Designing a minibinder for a bacterial acyl-CoA thioesterase

The target is a bacterial acyl-CoA thioesterase, with this sequence: MPRVFTHTFSVPEDAIDELGHVSNLKYLAWMQDIAIRHSSAQGWPVERYLEKGAVWVVRSHFITYLRPAFAGETITLQTWVAEFKQRSSSRRYRVRRDHDGRVLVEAETVWVYVERQNGRPCRIPDELRAAFEAVPTGSDASLRSPATVDDNVRPG

The starting minibinder: MKKRVFIELFEFKGGVFLEVEYDGRTILLYSEEPTEDAFNRFLEKIKEYSPELAEEVKKFLKKYLK

Folding the sequences together gives this model.
């Protein structure tokens, strides 16, 4: 299973806002969806978290919109876990337009692992950590279409 | 040449969004709580991106810090 999870699709018309491009908030929905897909692919679907009595909740997002996207364009979303702490994890995302390879959006979400009953942060199980190979910030994690681009998750 | 900065803060369902437009780019930050700690985390993240922008956002956020 690759460390970087990829999802490619055509921008639907319903993602377009009054400014004529994909709305900024639509990307948050796509980010959540690809995170769920990645977790499921690694053997941690929502049902498994519920059986463990825990869930991930968002503490924060940091999203940079570099270029607009338009209906009918094919885009590729990539996501990976950048870091695991004891009770939280940072997940990164990169969105590229397929036809020109340009980066459209880069983002980071901090997720907190919490007990469902009380919402309190709790320790991330070792088996969960082992299911995801973290891609440290600043390392080049093969974040490309067919040719390698020397891109890291955006250093400041 | 001075770069234009647009900054907007709004609360939604107990959380807070900060939107910043700078140098042709848009940054969106979110925190689950509109606390001083959340605003400090926003500033640290923006500072990693652009120290100049962080100073402008800090001036803006002072209106909301008590």
């Amino acid at each position: 299973m690759p460390r970087v999870f990829t999802h490619t699709f055509s921008v639907p018309e319903d993602a377009i806002d009054e400014l004529g491009h994909v709305s900024n908030l639509k990307y948050l929905a796509w980010m959540q969806d690809i995170a769920i897909r990645h977790s499921s692919a690694q053997g941690w679907p929502v049902e498994r978290y519920l059986e463990k009595g825990a869930v991930w909740v968002v503490r924060s997002h940091f999203i940079t919109y570099l270029r607009p996207a338009f209906a009918g364009e094919t885009i590729t979303l990539q996501t990976w876990v950048a870091e695991f702490k004891q009770r939280s994890s940072s997940r990164r995302y990169r969105v590229r337009r397929d036809h020109d390879g340009r980066v459209l959006v880069e983002a980071e979400t901090v997720w907190v692992y919490v007990e469902r009953q009380n919402g309190r942060p709790c320790r991330i199980p070792d088996e969960l950590r082992a299911a995801f190979e973290a891609v440290p910030t600043g390392s080049d994690a093969s974040l490309r279409s067919p040719a390698t681009v020397d891109d890291n998750v955006r250093p400041g | 040449m001075k770069k234009r900065v647009f900054i907007e803060l709004f609360e939604f369902k107990g959380g807070v969004f900060l939107e910043v437009e700078y140098d042709g780019r848009t940054i969106l930050l979110y925190s689950e709580e509109p606390t001083e700690d959340a605003f400090n985390r926003f500033l640290e993240k923006i500072k990693e991106y652009s120290p100049e922008l962080a100073e402008e956002v800090k001036k803006f956020l002072k209106k909301y810090l008590k």

Every structure and binding outcome here is a computer prediction, not a measurement.

1. Would the binder edits L29A and R41E tighten or loosen the grip on the target? Tighten it, the model predicts. R41, on the binder's helix, sits near target R59, and glutamate removes that positive-positive pairing, a plausible source of the gain. On the third strand, the smaller A29 still meets target F62. Binder I46 now reaches F62 too, while binder F17 loses target L28. Both edits enter the running best.

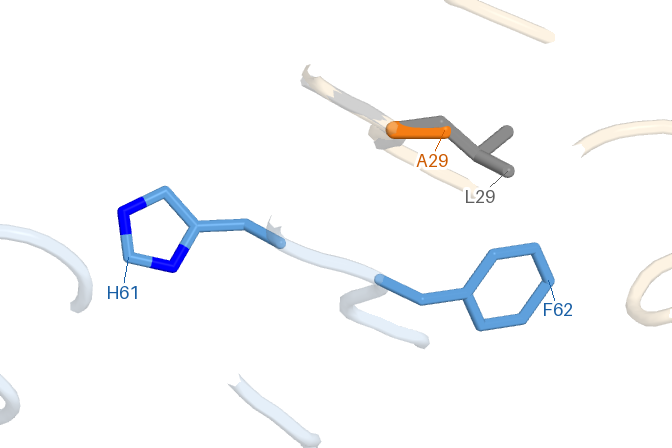
L29A beside target H61 and F62, with the old side chain gray, the new one orange and target residues blue. These views use one predicted model apiece and draw its polar contacts as dashes; a bond that most other predictions lack is treated as absent in the text.

2. Would R25W, A29V and F42L count as affinity-maturing changes? No, they sharply erode predicted affinity and are dropped. At the start of the binder's third strand, W25 trades arginine's contact with target L66 for T64 and P155. V29 stays against target F62, and L42, on the helix, settles against target S60 and F62. Evidently, new contacts need not mean a better fit.

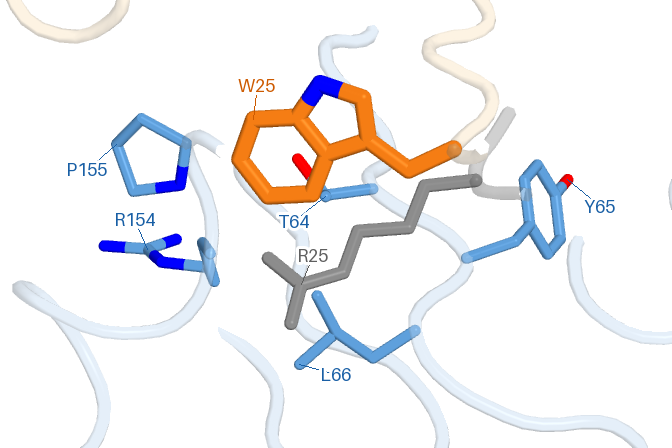
R25W near target T64, L66 and P155.

3. What's the call on T26I, L28I and K45R: keep, cut or indifferent? Cut; predicted binding worsens greatly, and the model cannot place the binder reliably. In the running best, binder T26 and L28 make backbone hydrogen bonds to target Y65 and I63, pairing strand with strand, while K45 on the helix forms a salt bridge with target E108. Changed side chains may disturb either arrangement, but the culprit is unclear.

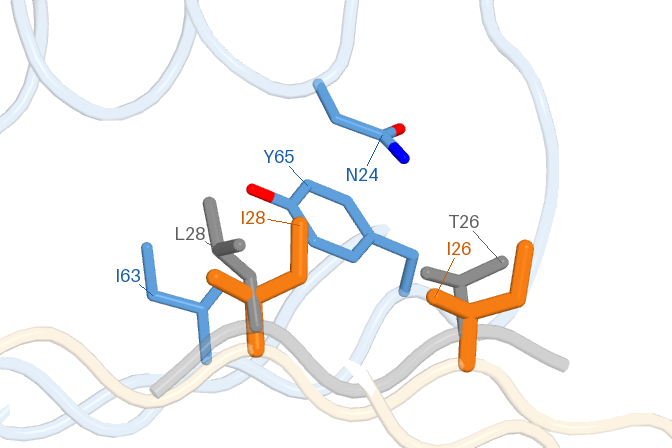
L28I and T26I near target N24, I63 and Y65.

4. What are Y30W and F42W likely to do to binding? Diminish it severely, by prediction, so neither stays. Binder Y30 lies against target V58, S60 and H61, bonding to the H61 backbone, and binder F42 only grazes target F62. Tryptophans may be too bulky here, though the variant yields no trustworthy complex to inspect.

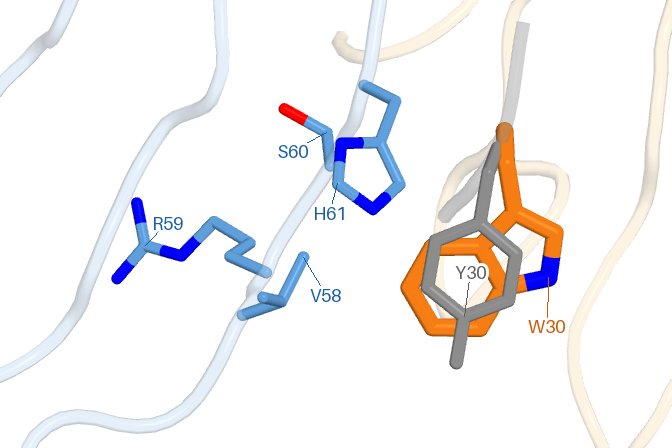
Y30W alongside target V58, R59, S60 and H61.

5. Are I27H and E32D gain-of-affinity substitutions? No, they reduce computed affinity and are set aside. On the pairing strand, H27 keeps isoleucine's contact with target F62 and adds a hydrogen bond to target T64. In the following loop, D32 holds target R59 much as glutamate does. The new bond may not repay the cost of putting a polar ring against a hydrophobic one.

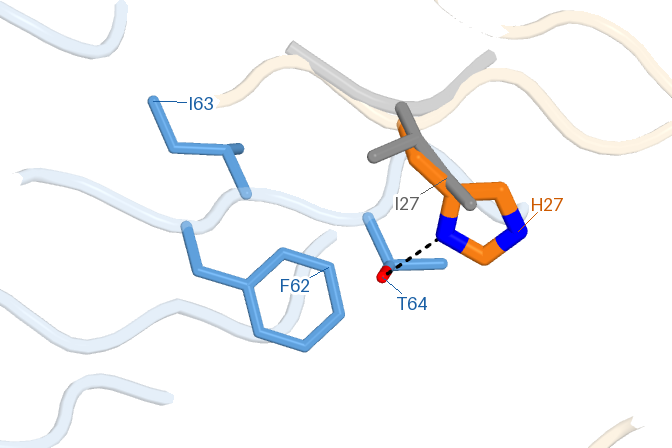
I27H next to target F62, I63 and T64.

6. Would R25K, S31L and E32S firm up the hold on the target or slacken it? Firm it up, in the model, and all three join the running best. K25 retains target L66, and L31, like serine before it, only brushes target R59 and S60. S32 preserves the backbone pairing with R59 and adds hydrogen bonds to the backbone of target V58 and R59. Its short hydroxyl side chain may secure this end of the strand, although no edit is isolated. Meanwhile, binder F42 closes on target F62 as A29 eases away.

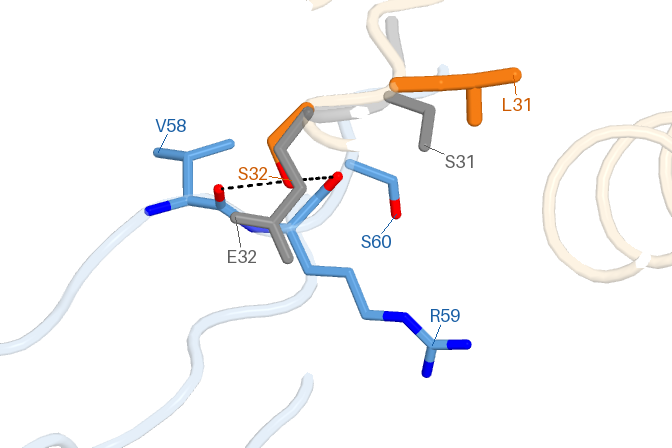
E32S and S31L by target V58, R59 and S60.

7. Would E19K and L28M mature affinity? No, predicted affinity stays about flat, and the running best stands. On the second strand, binder residue 19 only skims target N24 with either charge. M28 keeps the backbone bond to target I63 and the contact with Y65, and also reaches N24. A flexible hydrophobic side chain seems an acceptable stand-in for leucine.

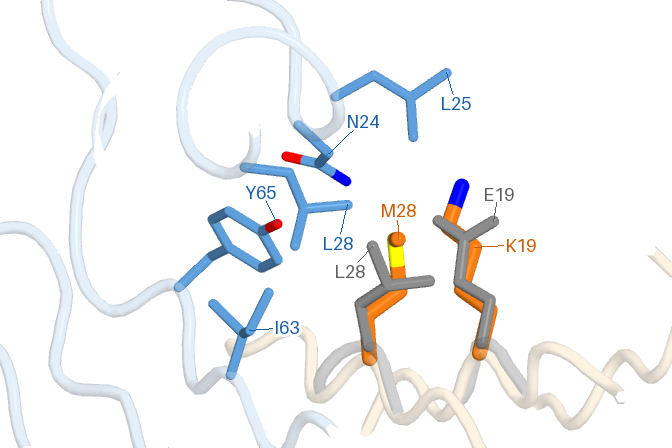
L28M and E19K near target N24, I63 and Y65.

8. Keep, cut or indifferent on L28K and L31D? Cut; modelled binding falls steeply, and no dependable bound arrangement emerges. Both edits replace leucines on the pairing strand with charges. Lysine may be a poor neighbor for the ring of target Y65, and aspartate is generally unfavorable in strands, so either could be responsible.

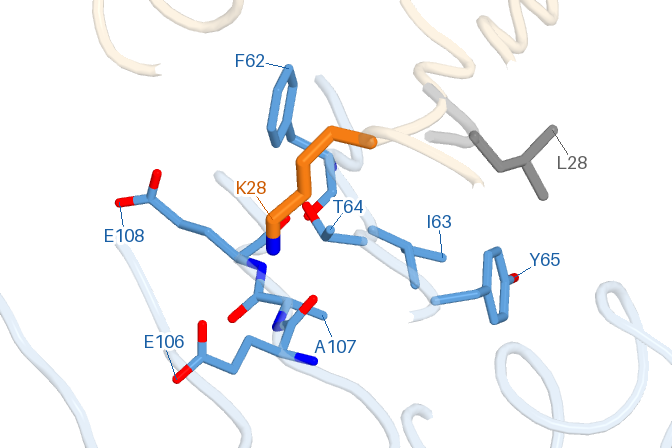
L28K, laid onto the earlier design's pose, near target F62, I63, T64 and Y65.

9. What would L28M and A29V likely do to binding? The prediction is that they diminish it, so both are discarded. M28 spreads across target N24, L25, L28 and Y65, V29 presses on target F62, and binder E19 gains a hydrogen bond to N24. Since L28M appears harmless in step 7, suspicion falls on valine, which also features in step 2. Position 29 may be best left small.

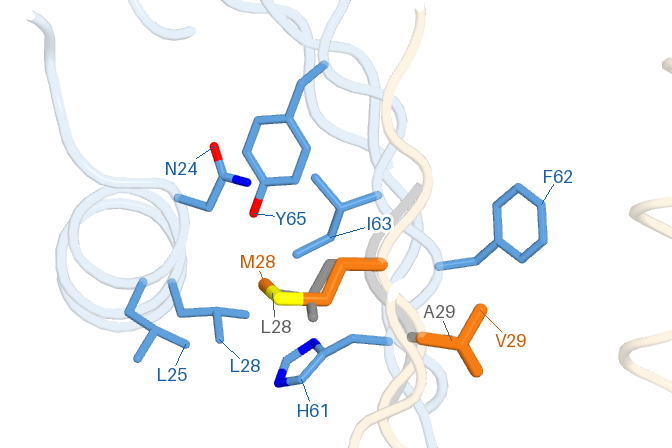
L28M and A29V among target N24, L25, L28, F62 and Y65.

10. Do I27L, L28Y and Y30N bring a gain in affinity? No, predicted affinity drops heavily, the binder's placement becomes uncertain, and none is kept. Together they rewrite the strand's side chains facing target F62, Y65, V58 and H61. Asparagine gives up the broad aromatic surface of binder Y30, which may matter, but its effect cannot be separated from the others.

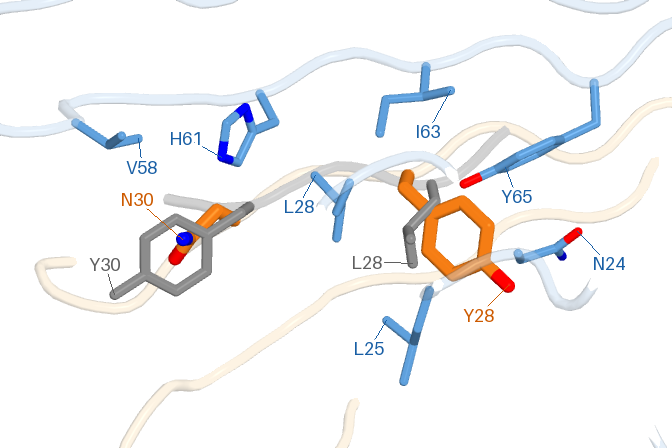
L28Y and Y30N, laid onto the earlier design's pose, near target V58, H61, I63 and Y65.

11. Would E11K and F42V tighten or loosen the grip? The modelled grip tightens, and this becomes the running best. Binder residue 11, on the first strand, has no lasting contact with the target in either form. V42 touches target F62, as phenylalanine does. A compact side chain may let the helix sit more comfortably, but the contacts do not explain the gain.

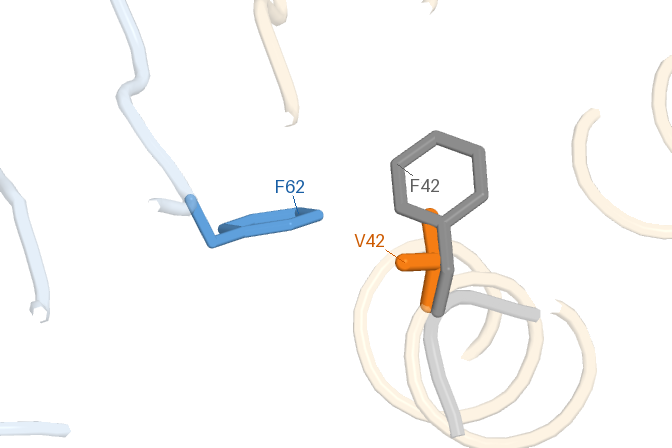
F42V beside target F62, with the old binder laid onto the new pose.

12. Would R4P and P34A be considered affinity-maturing? No, computed affinity hardly moves, and neither is carried forward. Both lie in binder loops that stay clear of the target, which fits the neutral result.

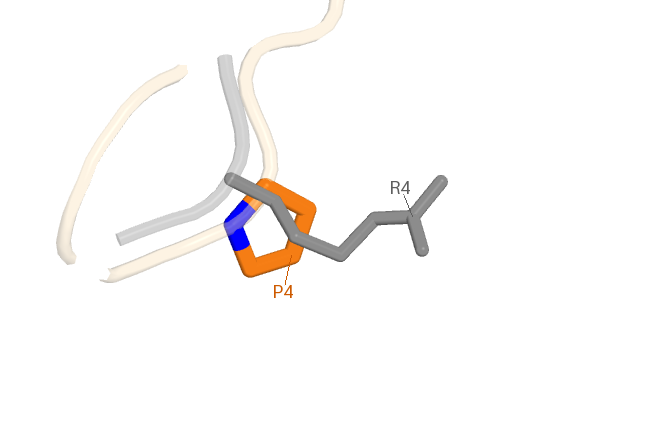
R4P, with no target residue close enough to draw.

13. What's the verdict on R4P, F10D and L43V? Cut; binding is predicted to worsen. None of these positions engages the target, so contacts offer no explanation. R4P seems tolerated in step 12, which points toward F10D on the first strand or L43V on the helix. Losing hydrophobic bulk there could weaken the binder's own fold.

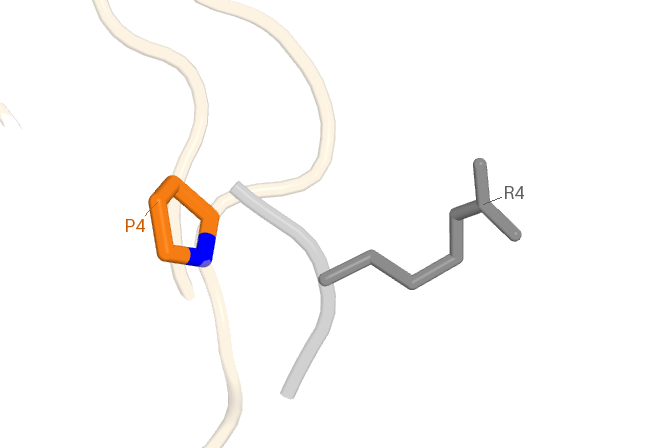
R4P, with the old binder laid onto the new pose and no target residue near enough to draw.

14. What are K25Y and K45E likely to do to binding? Diminish it greatly, the model says, and both are rejected. Y25 only glances off target T64, Y65 and L66, whereas lysine rests on L66. E45 still touches target F62 and escapes lysine's like-charge pairing with target R92, but the salt bridge to target E108 gives way to a meeting of negative charges. That reversal is a likely contributor.

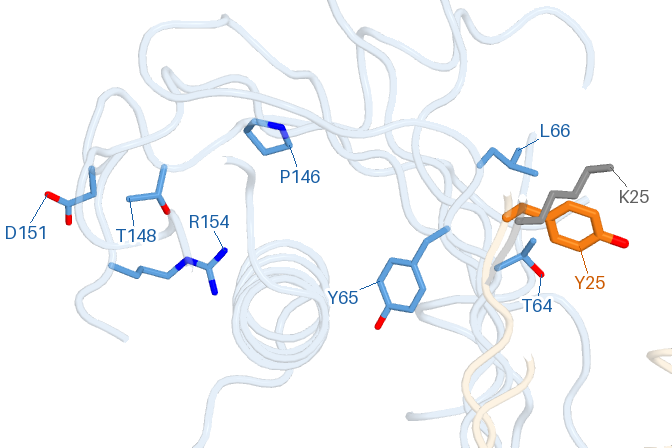
K25Y near target T64, Y65 and L66.

15. Are K25Y and L28Y gain-of-affinity edits? No, expected affinity declines, so the running best is unchanged. Here Y25 does lie against target L66. Y28 keeps its contacts with target I63 and Y65 and adds a hydrogen bond to N24. The contacts show no obvious defect, though every variant so far with an aromatic ring at binder position 25 has lost ground.

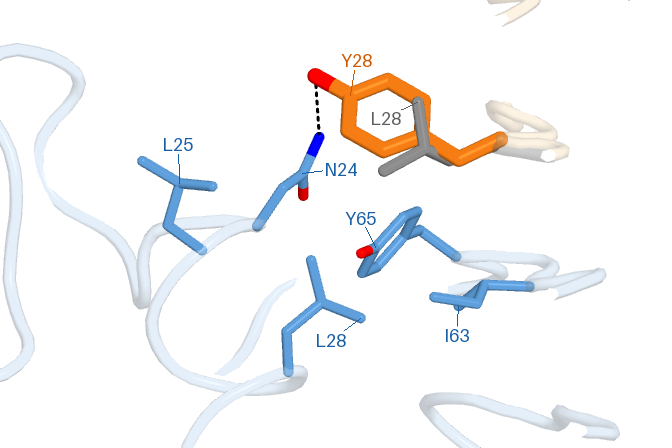
L28Y near target N24, I63 and Y65.

16. Would S32Y and E48Y strengthen or loosen the grip? Loosen it, according to the prediction, and neither is adopted. Y32 keeps the backbone pairing with target R59 but loses serine's additional hydrogen bond to that backbone. Position 48, on the helix, stays out of contact, so the lost bond is the more direct explanation.

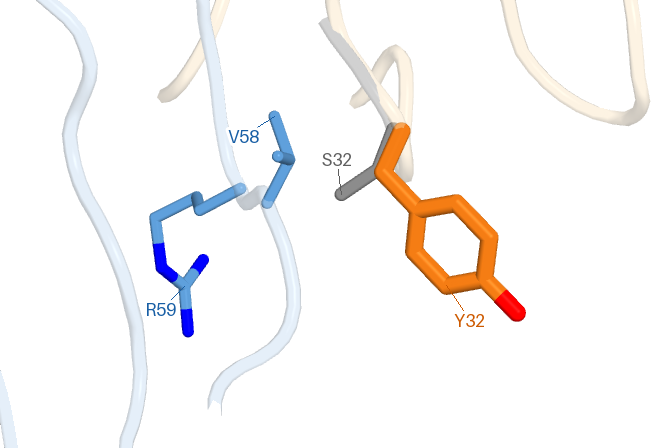
S32Y beside target V58 and R59.

The best design overall comes from step 11. It carries E11K, R25K, L29A, S31L, E32S, R41E and F42V, and is predicted to bind far better than the start, with a confidently modelled interface.

Its sequence: MKKRVFIELFKFKGGVFLEVEYDGKTILAYLSEPTEDAFNEVLEKIKEYSPELAEEVKKFLKKYLK

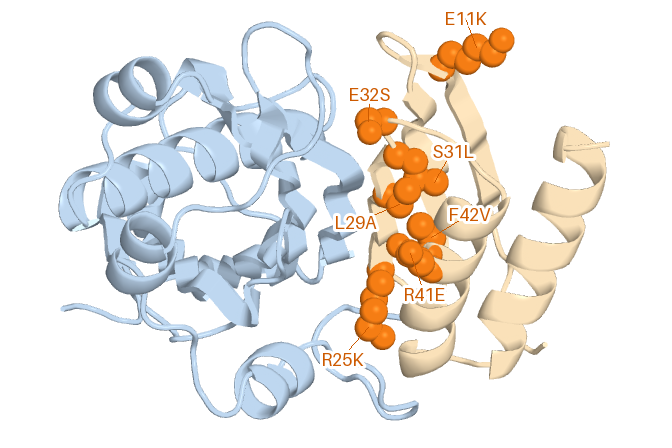
The final complex, with the target pale blue, the binder pale orange and side chains that differ from the start as orange spheres.

The predictions favor a binder strand that pairs with the target's, with binder T26, L28, Y30 and S32 bonding to the backbone of target Y65, I63, H61 and R59. Along that strand, they favor lysine at 25 against target L66, leucine or methionine at 28 against Y65, a small residue at 29, tyrosine at 30 over V58 and H61, and serine at 32 for its extra hydrogen bond. Target F62 draws a hydrophobic cluster of binder I27, V42 and I46, joined by K45, while binder F17 meets target L28. Charges are best matched: in the final model, binder E41 forms a salt bridge with target R59, and binder K45 with target E108.

The predictions argue against aromatic rings at binder positions 25, 28 and 32, tryptophan at 30 or 42, polar or charged replacements at 27 and 28, valine at 29, an acid at 45, and stripping hydrophobic bulk from the binder's fold. These edits all come in combinations, so each warning is an inference.